A loop proline lay at the centre of the site that a nanobody was modelled to occupy on a flavin reductase from Actinomycetes. All structures were computed, and all outcomes were predicted from their interfaces rather than measured.

Target sequence: MIGTRIDPGILRRVLGQFATGIVVVTAHTDDGLPVGMTVNSFCSVSLEPPLVLFCVSRASRLHPVFTAAPAFAVNVLGEAQRELSLAFARPGLDRFGTLSHRSGAGGVPLLPGALAVVTCTTASVTEAGDHDIVLGRVTELDCDPRSLADPLVFYGGAYRRLASRHADWWTAFS

Starting nanobody, numbered sequentially: QVQLQESGGGLVQAGGSLRLSCAASGSISKITTMGWYRQAPGKQREFVAISNDKSSNYAGSVKGRFTISRDNAKNTVYLQMNSLEPEDTAVYYCNVQTVNGPYWGQGTQVTVSA

Here is the predicted structure of the unmutated complex.
Amino acid sequence: MIGTRIDPGILRRVLGQFATGIVVVTAHTDDGLPVGMTVNSFCSVSLEPPLVLFCVSRASRLHPVFTAAPAFAVNVLGEAQRELSLAFARPGLDRFGTLSHRSGAGGVPLLPGALAVVTCTTASVTEAGDHDIVLGRVTELDCDPRSLADPLVFYGGAYRRLASRHADWWTAFS
Amino acid sequence: QVQLQESGGGLVQAGGSLRLSCAASGSISKITTMGWYRQAPGKQREFVAISNDKSSNYAGSVKGRFTISRDNAKNTVYLQMNSLEPEDTAVYYCNVQTVNGPYWGQGTQVTVSA
């Protein structure tokens, strides 16, 4: 089953069977430019203390920004925000362009219309192969409890959406 | 338990300068970020500046006028405030973050007269 080496293409395909949401992590450069990066490597870590993580490729042009930033935000995307996800997945430093944003704790940019925003200070950065793990301590939370929007989903290497909520199966016979 | 002591506040005329310092003492887990917030009478506490070992962020209203710096050997953070304006009048609070939680100082008053 496991040999001496794992093929990266097979690994990527197998890991793609784990459906995730999509987030844009946001921060400032040290000269104040807002930046953001689309990832699906977001994970909750701890409730007390409140900790989350994401991973950043060491090959990313934004790697120096996110590993040095004193604070960052995690912006959880809704299904209507697929184009925003694509915009922040492209190479380059400046993805904000004319996009308006708010500032959160620690001065971090917060994206409009996100399902939820988790604002953090950077707690640690850990090398892990070809990525670094960025651990954040949560300092602010924002979520509109009235929102009925569905999340943007990533599965099998593609954007997906949640199916319509099932009617009760009893209703389906009626 | 971390104790934070701010100092360097006071009264200064507009256009003047002050340097705040905040020394952290006690036994805590590793300090990750240090920063400054301020609160004017009747307003909410607002972000001023934050720094780790590599980079700093500033509020737009203070960028270019204020500089945050750290002395990690002394667990001390500084805020150099230049070109002060009356709108900078506030109580300035030191903030220190660790994995286990934030710590706040008691505050130091900065008053900028016209």
């Amino acid at each position: 089953m496991i040999g001496t080496r794992i093929d990266p293409g097979i690994l990527r395909r197998v890991l793609g069977q784990f459906a995730t949401g999509i987030v844009v992590v946001t921060a400032h450069t040290d000269d104040g430019l807002p930046v953001g990066m689309t990832v699906n490597s977001f994970c909750s870590v701890s409730l007390e203390p409140p900790l989350v993580l994401f991973c950043v490729s060491r090959a990313s042009r934004l790697h120096p920004v996110f590993t040095a930033a004193p604070a960052f935000a995690v912006n959880v995307l809704g299904e209507a925000q697929r184009e925003l996800s694509l915009a922040f997945a492209r190479p380059g430093l400046d993805r904000f362009g004319t996009l308006s944003h708010r500032s959160g704790a620690g001065g971090v940019p917060l994206l409009p219309g996100a399902l939820a925003v988790v604002t953090c200070t950077t707690a640690s950065v850990t090398e892990a192969g070809d990525h670094d793990i960025v651990l954040g301590r949560v300092t602010e939370l924002d979520c509109d409890p009235r929102s009925l929007a569905d999340p943007l989903v990533f599965y099998g290497g593609a954007y997906r959406r949640l199916a319509s909520r099932h009617a009760d199966w009893w209703t389906a016979f009626s | 338990q971390v104790q934070l002591q701010e100092s360097g506040g006071g009264l200064v005329q507009a256009g003047g300068s002050l340097r705040l310092s905040c020394a952290a003492s006690g036994s805590i887990s590793k300090i990750t970020t240090m920063g400054w917030y301020r609160q004017a009478p009747g307003k909410q506490r607002e972000f001023v500046a934050i720094s780790n070992d590599k980079s700093s962020n500033y509020a737009g209203s203070v960028k270019g006028r204020f500089t945050i710096s750290r002395d990690n050997a002394k667990n001390t953070v500084y805020l150099q405030m230049n070109s002060l304006e009356p709108e900078d009048t506030a109580v300035y609070y030191c903030n220190v973050q660790t994995v286990n939680g934030p710590y706040w100082g008691q505050g130091t008053q900065v008053t900028v007269s016209a």

This proline, target P70, was surrounded by binder T33 in CDR1 and I50, N52 and N57 in CDR2. Binder framework residues Y37 and F47 met the target around G106, while CDR3 reached target L51, T121 and R137.

The first mutant, S51F+N57L+T98Y, was predicted to be far worse than the starting design. Binder N57 had rested on target P70 and hydrogen-bonded to the target G106 backbone, a bond that a leucine side chain cannot make. Binder S51 and T98 had only grazed the surface. The mutant could not be placed reliably, so its contacts were unknown.

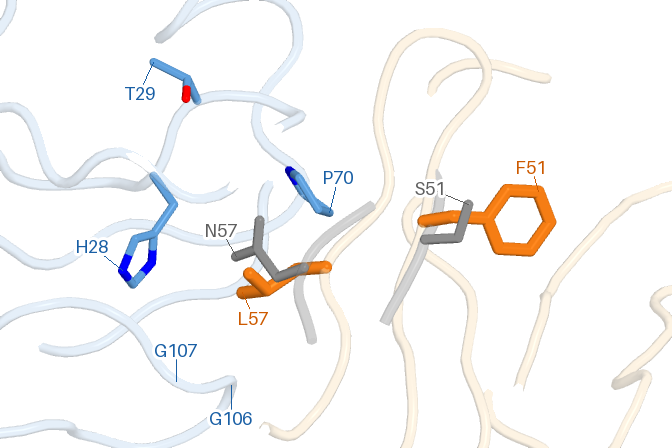
N57L and S51F near target P70 and G106, with old side chains in gray, new ones in orange and target residues in blue. The close-ups each come from a single predicted structure, whose polar contacts are dashed; the text goes by what most predictions agree on, which may be fewer bonds.

In silico, I50M+N52I looked like a large downgrade, with no dependable binding mode. Both original residues had contacted target P70, and binder N52 had also hydrogen-bonded to the backbone of target A68 and A69. Isoleucine lacks the amide for such bonds, which may have contributed.

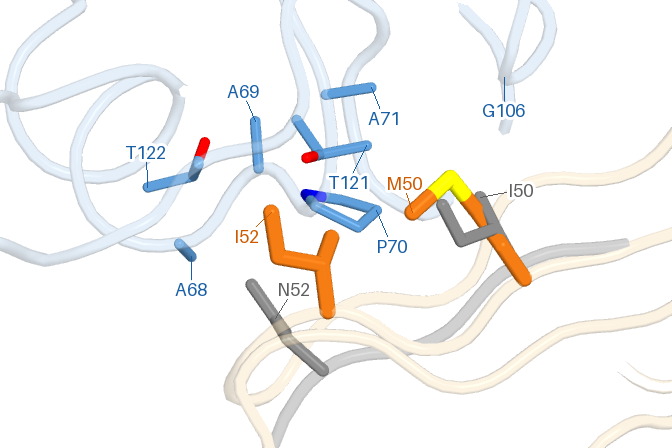
N52I and I50M near target A68, A69 and P70.

The binder bearing I50V+N57R fell far short of the current lead in the prediction, and its position was uncertain. Valine shortened one side chain facing target P70, while arginine was possibly too long to preserve the bond from binder N57 to target G106.

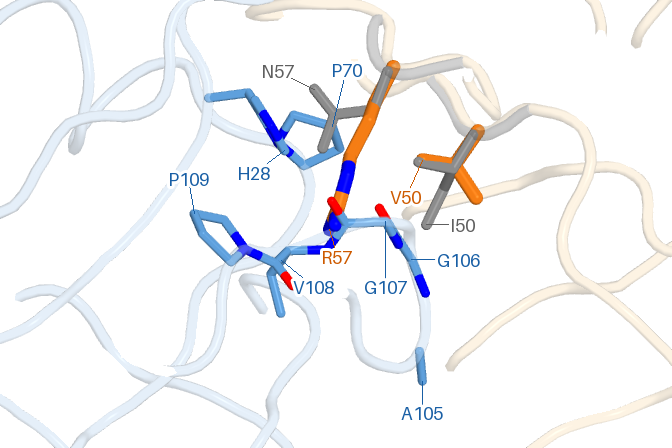
N57R and I50V beside target H28, P70 and G106.

Relative to the current lead, I50F+N100Q greatly weakened the modelled association, leaving no trustworthy complex. Binder N100, in CDR3, had only brushed target P49 and R137. A rigid ring crowding target P70 was therefore the likelier cause, although the edits were not separated.

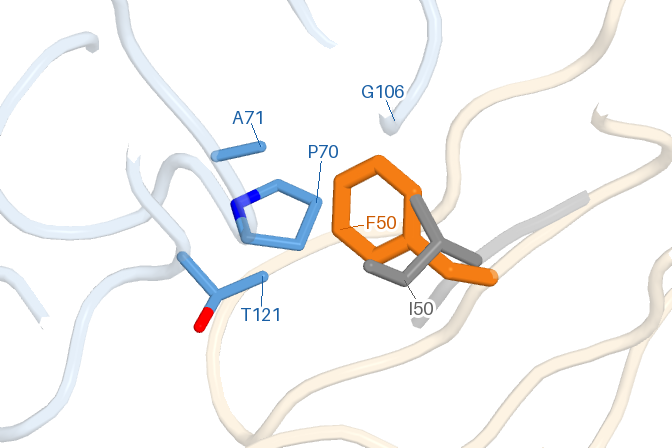
I50F with target P70, A71, G106 and T121.

After I50T+S55A, the binder showed a large loss in predicted affinity and no settled orientation. Binder I50 had lain against target P70, and binder S55 against target A68. Both replacements were smaller, perhaps leaving this loop poorly covered.

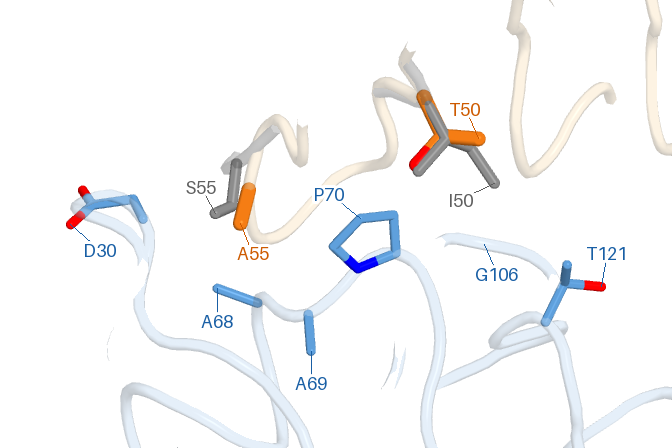
S55A and I50T near target D30, A68 and P70.

T32I+Q97W was expected to weaken binding severely. Binder T32 in CDR1 and Q97 in CDR3 had contacted the target strand at A123 and T121, respectively. The added hydrophobic bulk may not have fitted there, but no reliable structure was available to confirm this.

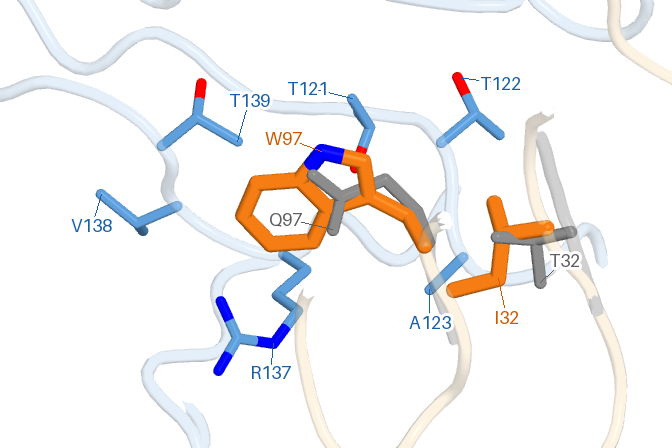
Q97W and T32I beside target T121, A123 and R137.

The computed verdict on I50Y+V99F was much worse, with the interface unresolved. Aromatic rings replaced the branched side chains that had met target P70 and L51, respectively. These nonpolar contacts may depend on shape as much as on hydrophobicity.

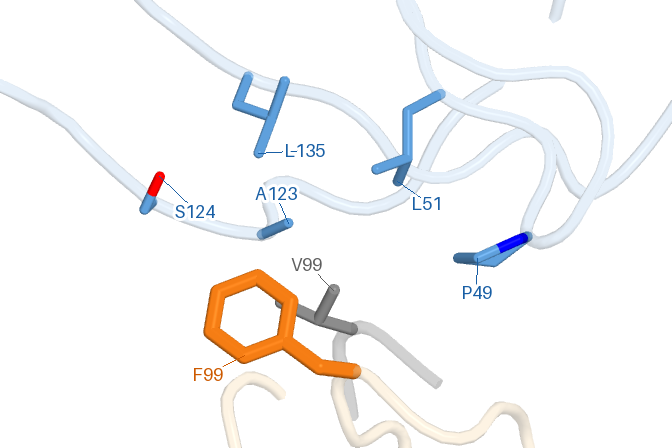
V99F near target L51, A123 and L135.

When modelled, I50L+S56H+V99P appeared to be a major step down and gave no credible placement. Binder V99 had formed a backbone hydrogen bond with target R137, which proline, being rigid and lacking an amide hydrogen, could have disrupted. Leucine also shifted the branch point beside target P70, and histidine enlarged a marginal contact near target D30.

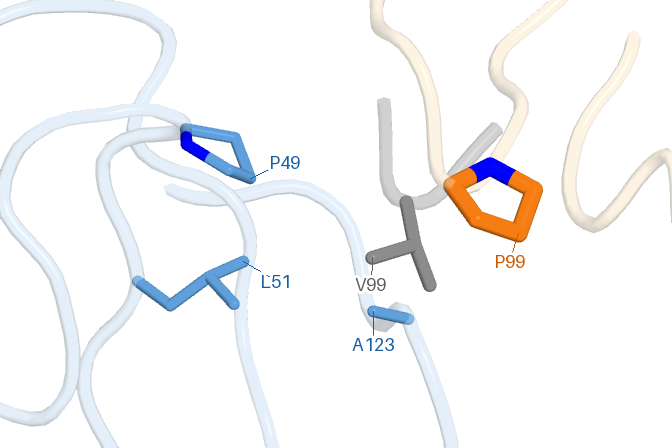
V99P with target P49, L51 and A123.

The mutant carrying T32N+G101A was predicted to outperform the current lead. Binder N32 stayed against target A123, and binder A101, like the glycine before it, only skimmed target R137. Elsewhere, binder N100 gained a backbone hydrogen bond to target R137, while binder N57 lost its packing against target P70. The benefit may thus have come from a small adjustment of CDR3, though neither edit could be credited alone. Both were carried forward.

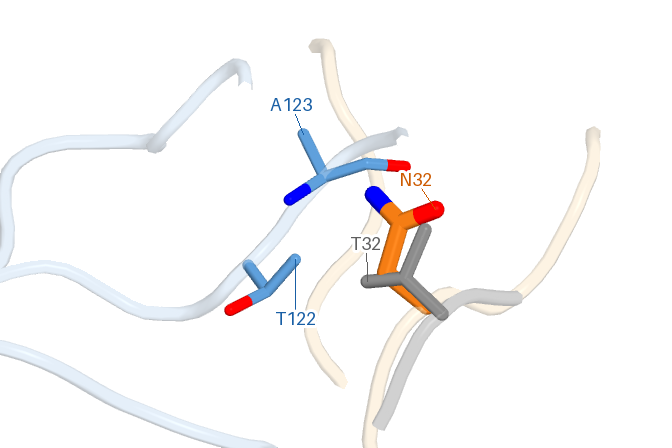
T32N beside target T122 and A123.

Against this new lead, N52F+S56N sharply weakened the computed association, and no clear binding mode emerged. Binder S56 had by now formed a backbone hydrogen bond to target D30, which asparagine could in principle retain. Phenylalanine, however, like isoleucine earlier, could not reproduce the bonds from binder N52 to target A68 and A69.

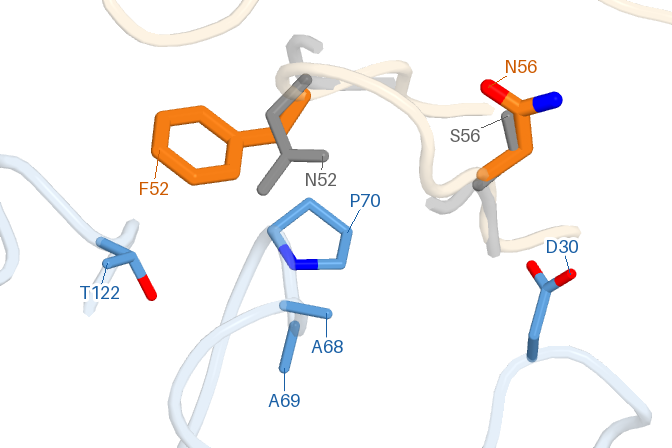
N52F and S56N near target D30, A68, A69 and P70.

Predicted affinity dropped steeply after I50T+K54R+N100W, and the new contacts could not be assigned. Binder I50 had covered target P70 and G106, binder K54 had leaned on target A68, and the binder N100 backbone had bonded to target R137. Reduced nonpolar contact at position 50 or extra bulk at the other two could have been responsible.

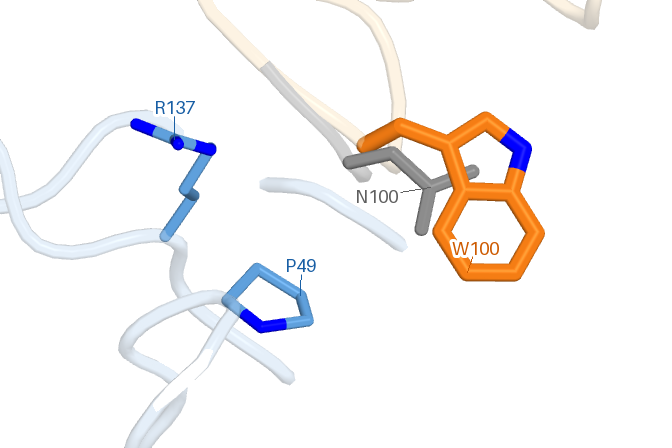
N100W beside target P49 and R137.

K54I+S56N was expected to impair binding greatly and yielded no dependable complex. A branched isoleucine may have fitted target A68 less well than the flexible lysine. However, S56N, next to target D30, had also appeared in an earlier poor mutant and remained a possible cause.

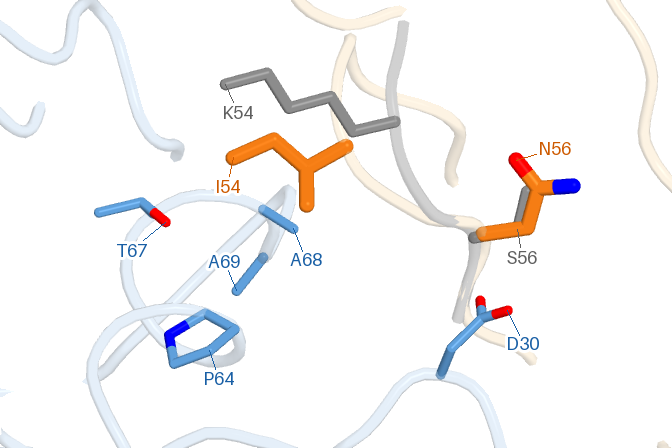
K54I and S56N near target D30, T67 and A68.

In a word, the prediction for S51R+S56G was neutral. Binder R51 remained at the fringe of target P70, and binder G56 kept the backbone bond to target D30, which needs no side chain. Binder S55 gained a hydrogen bond to the target A68 backbone but lost its packing there and its bond to target D30. The edits were not retained.

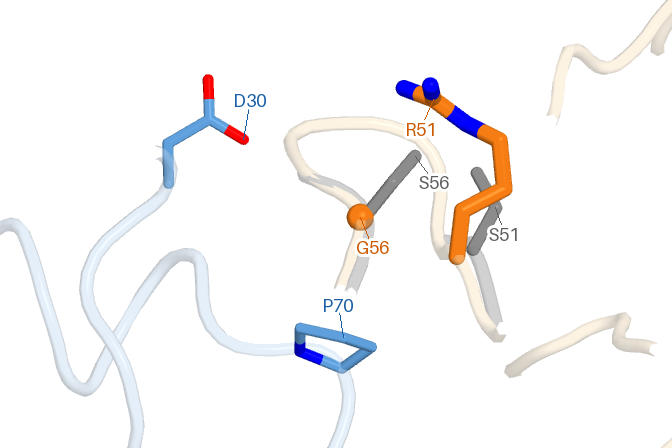
S56G and S51R with target D30 and P70.

Assessed computationally, I50N+S56L was a substantial downgrade with no well-defined placement. Asparagine put a polar amide where isoleucine had covered target P70 and G106, probably a poor match for the proline ring. Leucine added nonpolar bulk beside the acidic target D30.

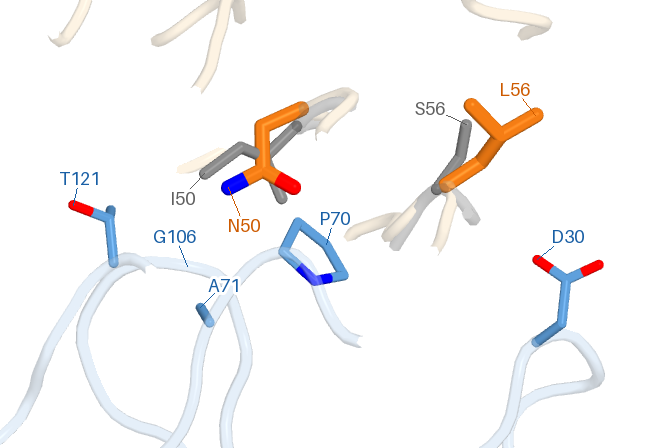
I50N and S56L near target D30, P70 and G106.

The binder bearing Q97N+V99I surpassed the current lead in the prediction. Binder Q97 had rested against target T121, whereas the shorter N97 hydrogen-bonded to target R137. Binder I99 lost the backbone bond that valine had made to that arginine, but kept contact with target L51 and also reached target A123. A better-placed amide and one extra carbon in a nonpolar patch plausibly accounted for the gain, and both edits were kept.

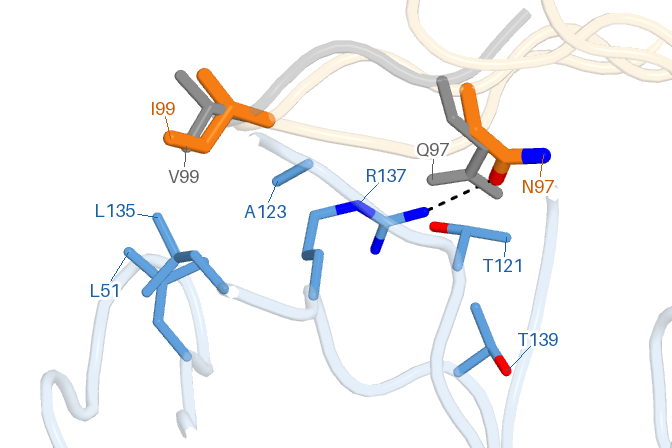
V99I and Q97N beside target L51, T121, A123 and R137.

Relative to that lead, S55M+N100D+P102E strengthened the modelled association. Binder S55 had touched target A68 and hydrogen-bonded to target D30. Methionine gave up the bond but extended across target T29, D30, A68, A69 and P70, as a long, flexible side chain can. Binder N57 left target H28, bonded to the target T29 backbone and regained target P70, while binder I50 lost contact with target G106.

Binder D100 and E102 made only glancing contacts near target R137, although their negative charges may have complemented it. The shares of packing and charge could not be separated, and all three edits entered the current lead.

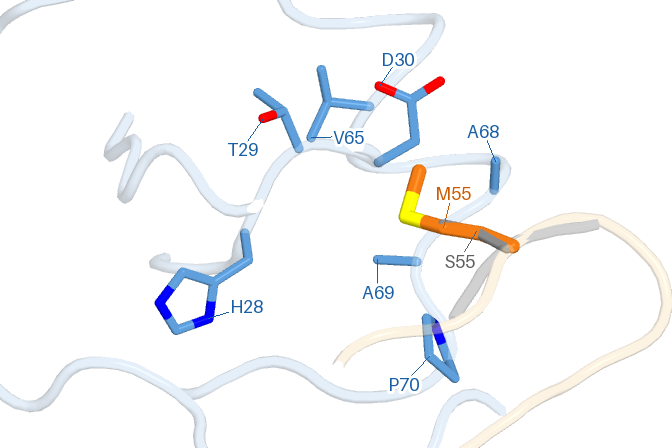
S55M among target T29, D30, A68, A69 and P70.

After I50F+S51P, predicted affinity fell far below that of the current lead, and the binder could not be positioned with confidence. Phenylalanine again replaced the isoleucine on target P70. Binder S51 had made little contact, but proline there could have distorted the CDR2 backbone.

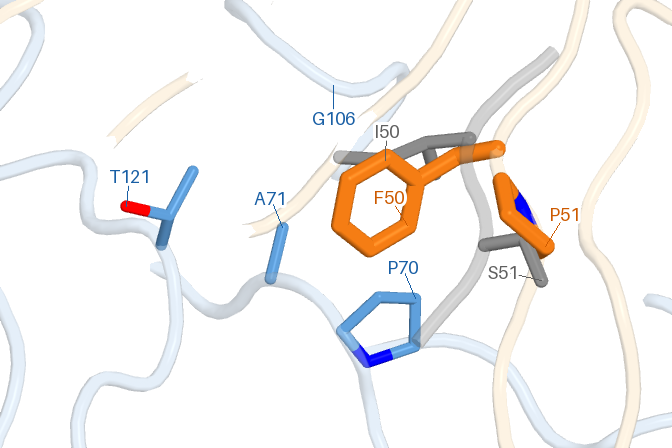
I50F and S51P near target P70, A71 and G106.

The best design overall was T32N+S55M+Q97N+V99I+N100D+G101A+P102E. It had a confidently modelled interface and was predicted to bind far better than the starting nanobody.

Final sequence: QVQLQESGGGLVQAGGSLRLSCAASGSISKINTMGWYRQAPGKQREFVAISNDKMSNYAGSVKGRFTISRDNAKNTVYLQMNSLEPEDTAVYYCNVNTIDAEYWGQGTQVTVSA

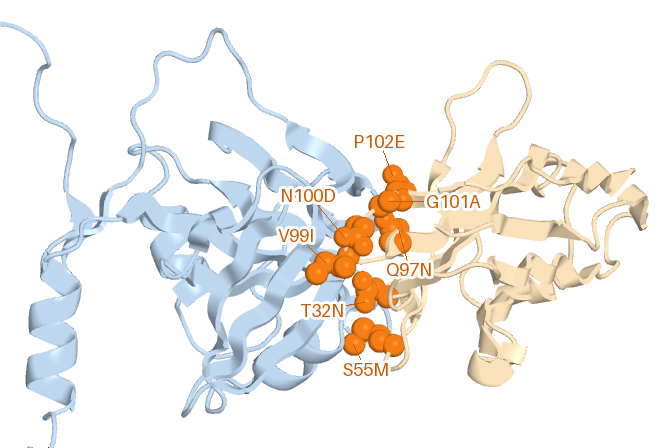
The final complex, with the target in pale blue, the binder in pale orange and side chains that differ from the start as orange spheres.

Overall, the predictions favored close nonpolar coverage of target P70, surrounded by hydrogen bonds to the target backbone. Binder T33, I50 and a long, flexible M55 supplied the coverage. The small amides of binder N52 and N57 bonded to the target at A68 and A69 and at T29, respectively. Binder N32, Y37, K54 and K63 added bonds to the backbone of target A123, G106, T67 and D31, while binder F47 lay over target G106 and G107. In CDR3, the favored combination was an aliphatic I99 against target L51 and A123 and a short, polar N97 bonded to target R137, supported by backbone bonds from binder T98 and A101 and possibly by nearby acidic residues.

The predictions disfavored every mutant that replaced binder I50, N52, K54 or N57, and every one that introduced an aromatic residue or a proline. Because edits were always combined, these cautions apply most firmly to the combinations tested. The modelled gains came from preserving those CDR2 residues and adjusting the length and polarity of side chains around them.